User: Here are the two sequences.
The target, a helix-turn-helix transcriptional regulator from Clostridium cochlearium: MLSQEKMKFLRILHGISQKELAKEIGCTRNHISMVENRNNVCTEDFYNKYIKAIYKISSAKNEVIEDKVAEVQTELKNIKNK
The starting antibody Fv: VH: EVQLVESGGGLIQPGGSLRLSCAASGLYIRYNRMSWVRQAPGKGLEWVSVIIKGRPPNYADSVKGRFTISRDNSKNTLYLQMNSLRAEDTAVYYCARYTFSDSSWGQGTLVTVSS VL: DIQMTQSPSSLSASVGDRVTITCQASQDRASFFNWYQQKPGKAPKLLIYDTDNLKTGVPSRFSGSGSGTDFTFTISSLQPEDIATYYCQQLSPDRVTFGQGTRLEIK

Co-folded model of the target and the binder:
Amino acid sequence: MLSQEKMKFLRILHGISQKELAKEIGCTRNHISMVENRNNVCTEDFYNKYIKAIYKISSAKNEVIEDKVAEVQTELKNIKNK
Amino acid sequence: EVQLVESGGGLIQPGGSLRLSCAASGLYIRYNRMSWVRQAPGKGLEWVSVIIKGRPPNYADSVKGRFTISRDNSKNTLYLQMNSLRAEDTAVYYCARYTFSDSSWGQGTLVTVSS
Amino acid sequence: DIQMTQSPSSLSASVGDRVTITCQASQDRASFFNWYQQKPGKAPKLLIYDTDNLKTGVPSRFSGSGSGTDFTFTISSLQPEDIATYYCQQLSPDRVTFGQGTRLEIK
Repeated sequence: MLSQEKMKFLRILHGISQKELAKEIGCTRNHISMVENRNNVCTEDFYNKYIKAIYKISSAKNEVIEDKVAEVQTELKNIKNK
Repeated sequence: EVQLVESGGGLIQPGGSLRLSCAASGLYIRYNRMSWVRQAPGKGLEWVSVIIKGRPPNYADSVKGRFTISRDNSKNTLYLQMNSLRAEDTAVYYCARYTFSDSSWGQGTLVTVSS
Repeated sequence: DIQMTQSPSSLSASVGDRVTITCQASQDRASFFNWYQQKPGKAPKLLIYDTDNLKTGVPSRFSGSGSGTDFTFTISSLQPEDIATYYCQQLSPDRVTFGQGTRLEIK
């Protein structure tokens, strides 16, 4: 397992905010901050959720172009129906 | 896969300016920690600058105040503006992206600063 | 400011030899410590990430170890294609530091 400091570095390295990560995990941004700064313990369950969320968010960000194309296609379809 | 292609290198006199570009494909510059690294002929690797979302860019002391890293997310392109160039800035400049388990590098662009 | 002292600066060895390169950081910081290979005219290639993890596709003769400020890179049985310059790297959120490199040649 990565140390809590290395977990923070991993998040920053992948360009992910505490807010984004908290939303994906289903916890508060403050809880992320407390764990990253060693102001709260990091359970093995939370660690696994943390790491999984980092890679899920990073993967989804690299697929943003496909999502943007879908949004534009939906907007064009709505315009035609007016 | 990931490709990084640097351009904008060339021959310039001391005191001059150049702007380097790094066009990226297979990743989004917006979401990635991007760096410039240089290597003088026959010498080792020297980190130059880093940009990451939500943090101020950072620079090696040797270039601070003269170089500016930036990006254009709509063009998926990283830039290095180099001002007040000196002979010791002569190097191949690489664009690089680091993750936990991987790194991606361009082939580099040569900057020669000579009178 | 973190300094990375890499040893040796150059090394000559025979095919089949065990090769060891060391790297010492001036400060113990929470960071990822990596090893790179660079062949002439090419960009650096990541071999080892976070001390001892072998990157996918890298031959198993390469390995890393270490902790704190002291890190070691090993080639268990040198091959002709391993001629290169090797760099240690300390990767942190706000900066990157490379060792000065070790040029490896075949006798």
Where does it sit?

Expert: Mainly on a target helix bearing Lys6, Phe9, Leu10, Ile12, Leu13 and His14, with further contacts at Lys61 and Asn62. Every structure and binding effect here is computed, not measured. Numbering is sequential along each chain, and binder residues are marked heavy or light. Each step is compared with the template, the best design so far.

User: With heavy Y31I and R55L, is binding tightened or loosened?

Expert: Loosened, by prediction. In CDR-H1, heavy Tyr31 rests against target Lys61, while heavy Arg55 in CDR-H2 meets Ile12. The variant has no reliable pose, so contacts cannot explain the loss.

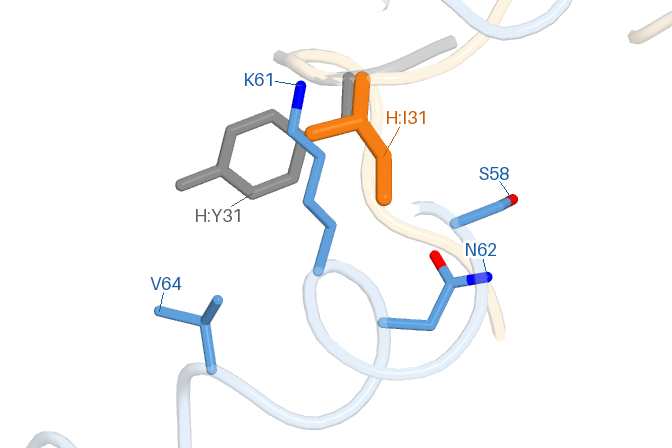
Heavy Y31I, overlaid on the template pose near Lys61 and Asn62, with the old side chain gray, the new orange and target residues blue. Here and below, any dashes link polar atoms that lie close in one sampled model; a bond that most other predictions lack is treated as absent in the text.

User: After heavy Y28L and T99G with light A30S, does it bind more or less avidly?

Expert: Apparently neither; predicted binding looks unchanged. Heavy Leu28 only grazes target Lys61 and Asn62, where tyrosine packed. Heavy Gly99 gives up His14, and light Ser30 keeps Glu5 but loses Phe9. These contacts seem dispensable, and the template stays.

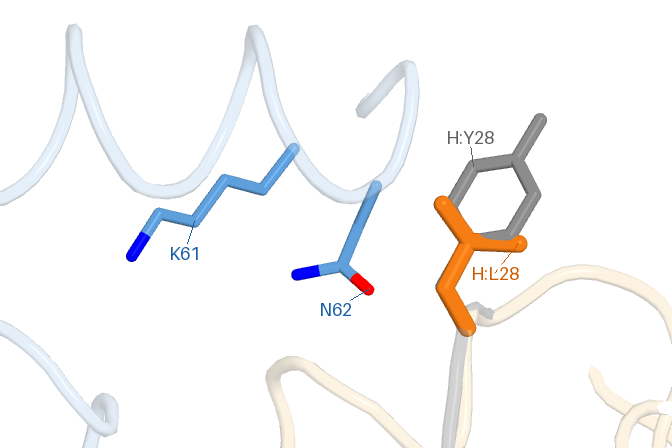
Heavy Y28L beside target Lys61 and Asn62.

User: Should I order heavy Y31H with light A30L and F32W? Is it better or worse?

Expert: Worse; predicted binding drops. In CDR-L1, light Phe32 lies against target Lys6, Phe9, Leu10 and Leu13, with light Ala30 nearby. Larger side chains might crowd this patch, but no dependable pose emerges, and heavy Tyr31 changes too.

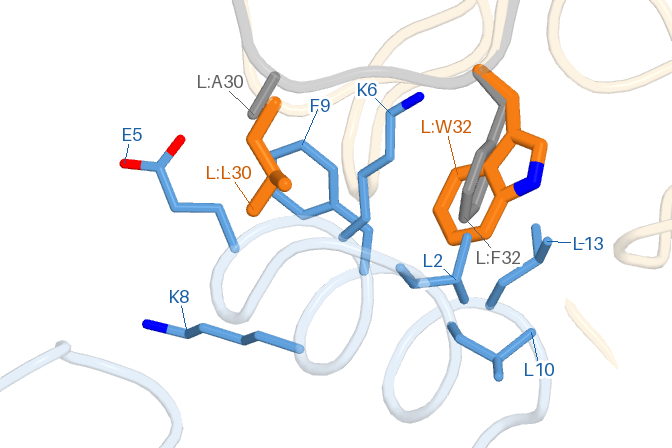
Light F32W and A30L, overlaid on the template pose near target Lys6, Phe9 and Leu13.

User: Would you keep heavy I52S with R55V, or drop it?

Expert: Keep it; predicted binding improves, making this the template. Heavy Ser52 loses isoleucine's contacts with target Ile12 and Leu13, and heavy Val55 just brushes Ile12. However, heavy Arg33 gains Phe9 and heavy Lys53 gains Gly15. Smaller CDR-H2 side chains may let their neighbors settle closer.

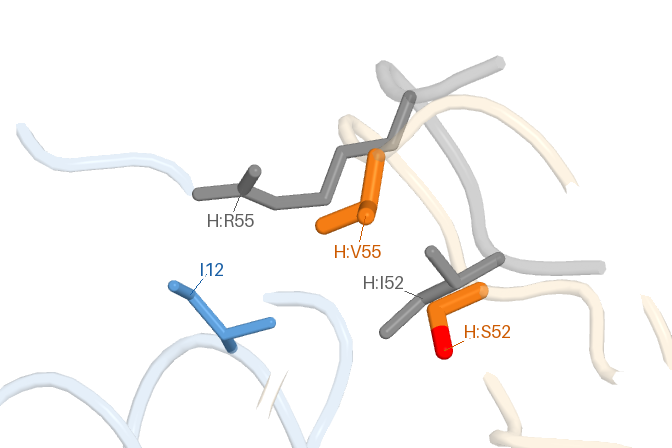
Heavy I52S and R55V beside target Ile12.

User: Do heavy Y28R and F100Y with light S31T tighten or loosen binding?

Expert: They tighten it in the prediction, and all carry forward. Heavy position 28 trades contacts with target Lys61 and Glu63 for a backbone hydrogen bond with Asn62. In CDR-H3, heavy Tyr100 covers Leu10 and Ile79 as phenylalanine did, and light Thr31 remains marginal. The contacts don't reveal which substitution helps.

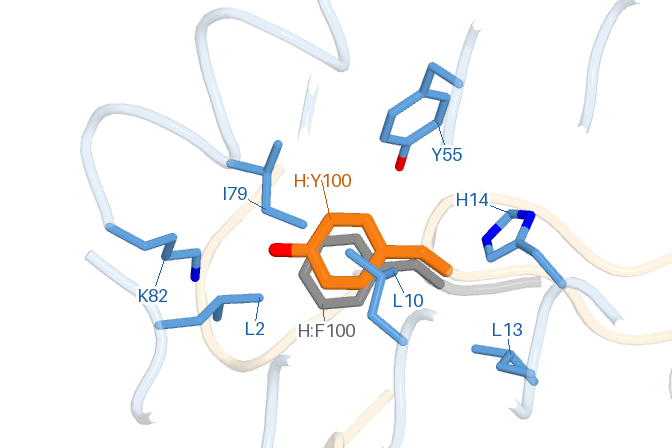
Heavy F100Y near target Leu10 and Ile79.

User: And after heavy Y31L and S101L, more or less avidly?

Expert: Much less avidly, the prediction suggests. Heavy Leu31 still meets target Lys61, but heavy Leu101 cannot make serine's hydrogen bond to Glu75. Neighboring contacts with Asn78, Ile79 and Lys82 also go, so the hold on the target's tail may be failing.

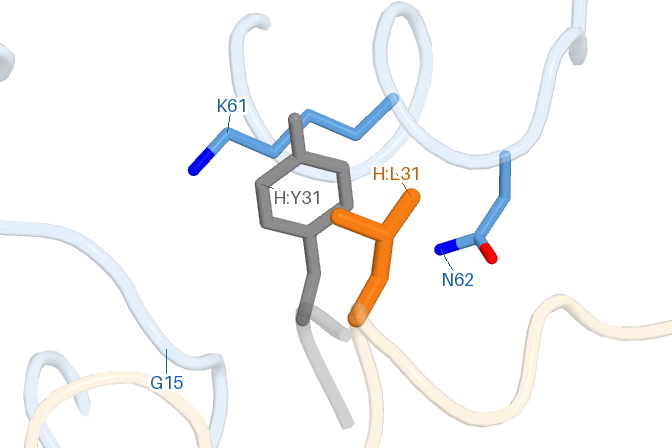
Heavy Y31L beside target Lys61.

User: Is heavy G26L with N32Q a better or worse one to order?

Expert: Worse; computed binding falls. Heavy Leu26 reaches target Val69, but heavy Gln32 loses asparagine's hydrogen bond to Asn62, perhaps because it is too long. The salt bridge from light Asp50 to Lys82 also disappears.

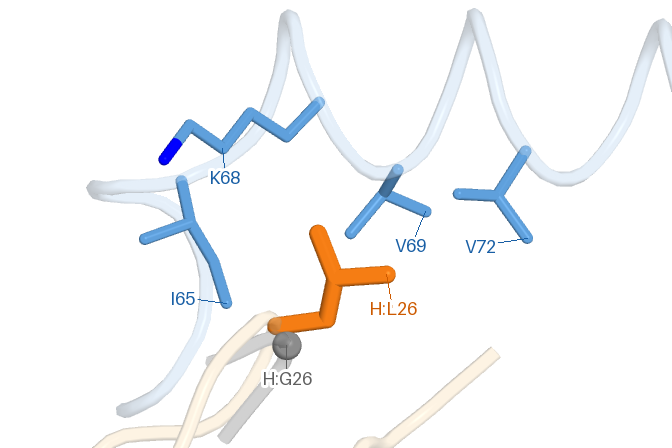
Heavy G26L near target Val69.

User: Keep or drop heavy R33Y with light R29K?

Expert: Keep it as the new template; modelled binding improves. Heavy Tyr33 packs against target Phe9 as well as Leu13, and a ring plausibly suits that hydrophobic pair better than a charged arginine. Light Leu91 regains Leu13, while light Lys29 skims Ser3, Glu5 and Lys6, where arginine made no lasting contact.

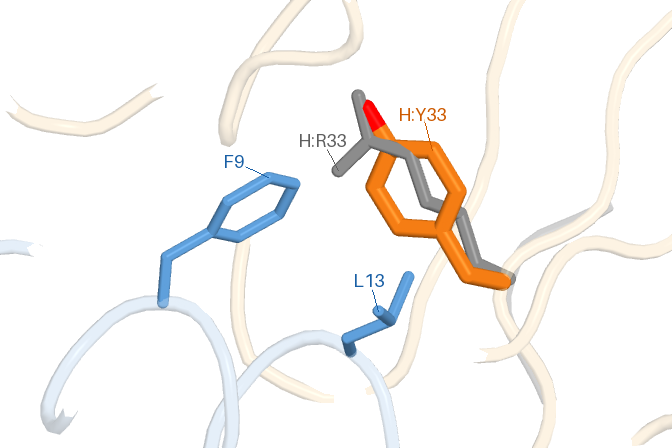
Heavy R33Y beside target Phe9 and Leu13.

User: With heavy Y98R and light F32V, is binding tightened or loosened?

Expert: Greatly loosened, by the look of the prediction. Light Phe32 spans target Leu2, Lys6, Phe9 and Leu13, whereas valine reaches only Phe9. That lost coverage is a likely cause, although heavy Arg98 also brings charge near Leu13, which it only grazes, as tyrosine did.

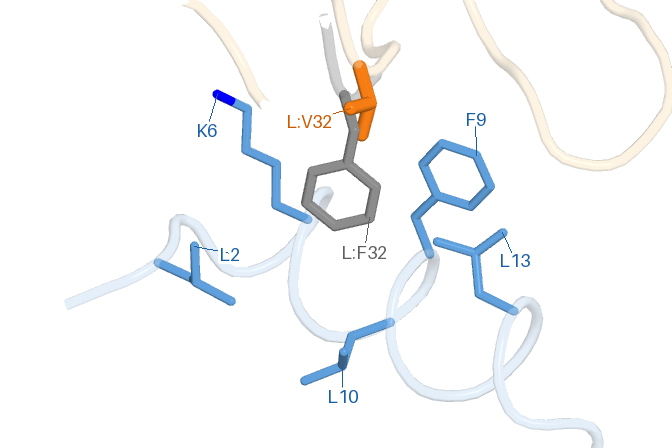
Light F32V near target Leu2, Lys6, Phe9 and Leu13.

User: Does it bind more or less avidly after heavy S52G with light N53K and L91H?

Expert: Far less avidly, as modelled. In CDR-L3, light His91 keeps target Phe9 but loses Leu13, which probably prefers a nonpolar partner. Heavy Gly52 loses a faint contact with Ile12, and light Lys53 no longer brushes Asn78 or the like-charged Lys82.

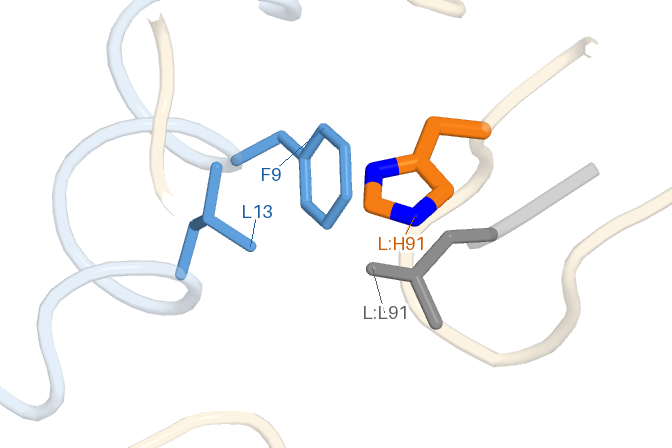
Light L91H beside target Phe9 and Leu13.

User: I'm considering heavy R28Y and Y31W with light T31K. Better or worse?

Expert: Worse; expected binding drops. Heavy Arg28 bonds with target Asn62 and, in this template, forms a salt bridge with Glu63. Tyrosine loses both. Heavy Trp31 keeps Lys61 and adds a backbone hydrogen bond with Gly15, apparently without compensating. Light Lys31 puts positive charge near Lys6.

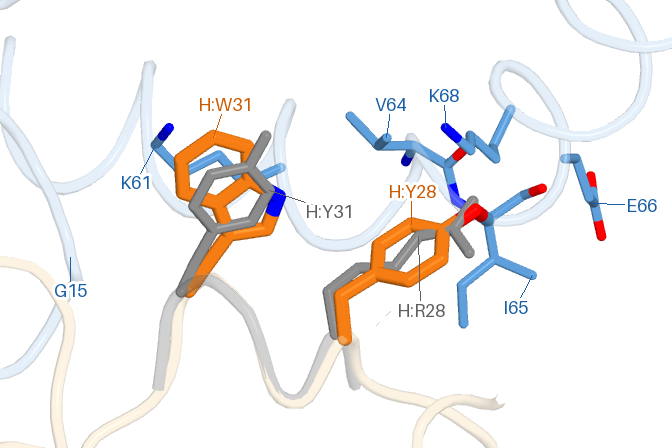
Heavy R28Y and Y31W near target Gly15 and Lys61.

User: Would you keep light T31P with Y49F?

Expert: Drop it; predicted binding suffers. Light Pro31 turns glancing contacts into packing on target Phe9 and a backbone hydrogen bond with Lys6. But light Phe49, in the framework, lacks the hydroxyl that bonded to Asn78, and the salt bridge to Glu63 goes too. Those polar losses may outweigh the gains.

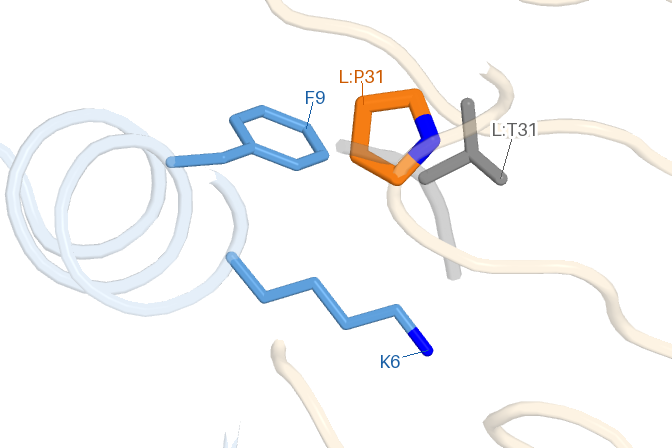
Light T31P beside target Lys6 and Phe9.

User: Do heavy Y33L and light F32Y tighten or loosen it?

Expert: They are predicted to loosen it. Heavy Leu33 holds target Leu13 but loses Phe9. Light Tyr32 gains hydrogen bonds to the backbone of Lys6 and Leu10, yet gives up Leu2, and light Leu91 slips off Leu13. Hydrophobic coverage seems worth more here than added hydrogen bonds.

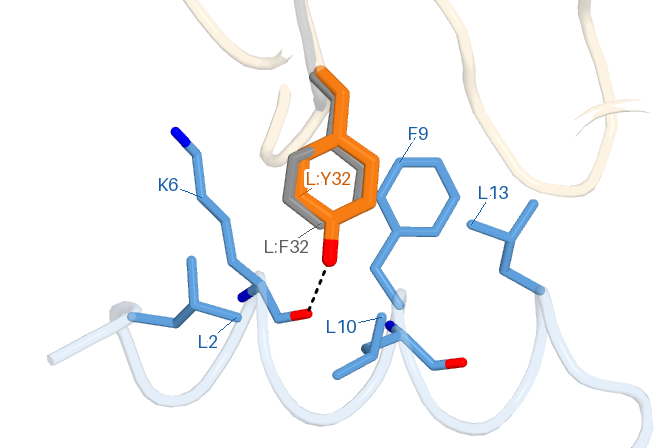
Light F32Y near target Leu2, Lys6 and Leu10.

User: After heavy S52V and T99A, more or less avidly?

Expert: Neither, it seems; computed binding holds level, so the template stays. Heavy Val52 packs against target Ile12, which serine only brushes, while heavy Ala99 loses His14. The effects may cancel, or both may be small.

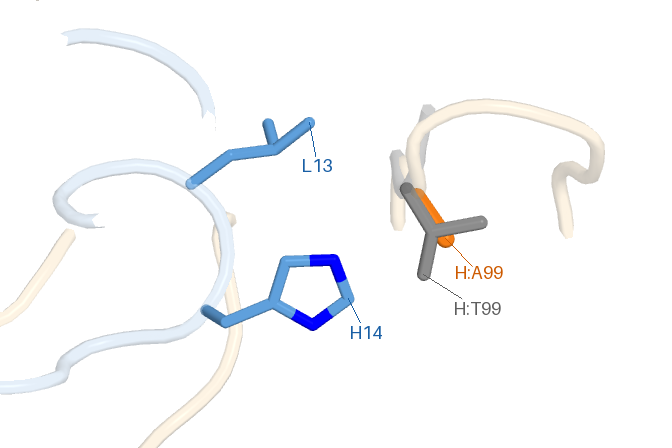
Heavy T99A near target Leu13 and His14.

User: Would heavy Y100N with light S92N be a better or worse order?

Expert: Worse, by prediction. Heavy Tyr100 bridges target Leu2, Leu10, Glu75 and Ile79. Asparagine keeps only Leu10, adding a hydrogen bond to Tyr55, and seems too small and polar for this space. Heavy Ser101 loses its bond to Glu75, while light Asn92 skims Phe9 as serine did.

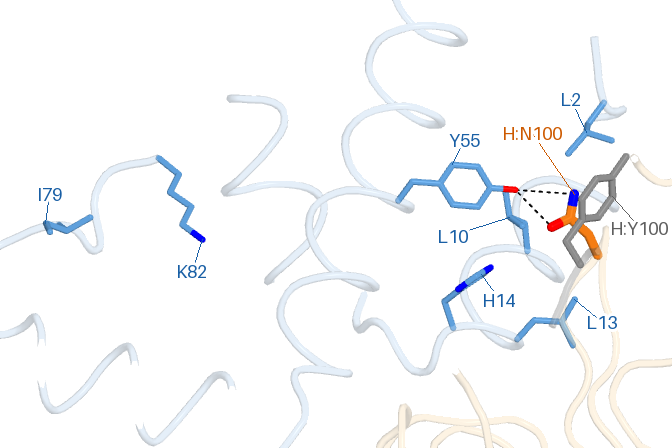
Heavy Y100N near target Leu2, Leu10, Tyr55 and Ile79.

User: Which design comes out best overall?

Expert: The one carrying heavy Y28R, R33Y, I52S, R55V and F100Y with light R29K and S31T. It is predicted to bind far better than the start, with moderate confidence in the modelled interface.
Its sequence: VH: EVQLVESGGGLIQPGGSLRLSCAASGLRIRYNYMSWVRQAPGKGLEWVSVISKGVPPNYADSVKGRFTISRDNSKNTLYLQMNSLRAEDTAVYYCARYTYSDSSWGQGTLVTVSS VL: DIQMTQSPSSLSASVGDRVTITCQASQDKATFFNWYQQKPGKAPKLLIYDTDNLKTGVPSRFSGSGSGTDFTFTISSLQPEDIATYYCQQLSPDRVTFGQGTRLEIK

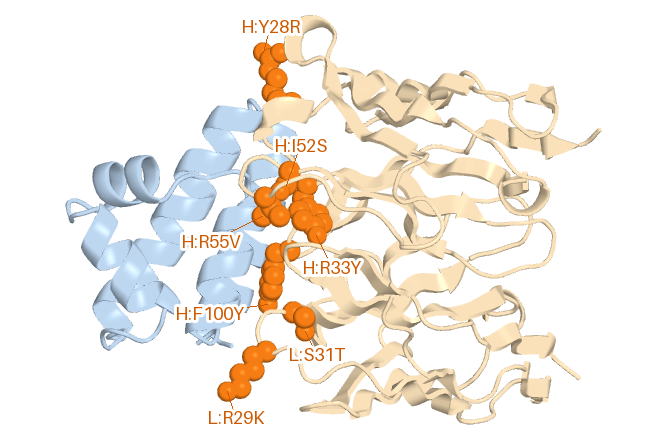
The final complex, target pale blue and binder pale orange, with side chains that differ from the start as orange spheres.

User: What does this target want from a binder?

Expert: Substitutions always come in groups here, so individual preferences are inferences. The predictions favor hydrophobic cover over target Phe9 and Leu13, from aromatic rings at light 32 and heavy 33 and a leucine at light 91. They also favor a ring at heavy 100, spanning Leu10 and Ile79.

Around that core, they favor polar partners: heavy Arg28 and Asn32 for target Asn62 and Glu63, heavy Ser101 for Glu75, light Tyr49 for Asn78, and light Asp50 for Lys6 and Lys82. Compact side chains suit heavy 52 and 55, and heavy 99 seems tolerant of shrinking.

They argue against small or polar replacements in the core and against stripping those hydrogen-bonding groups. Light Phe32 and heavy Tyr31 look best left alone, since every variant replacing either is predicted to bind worse.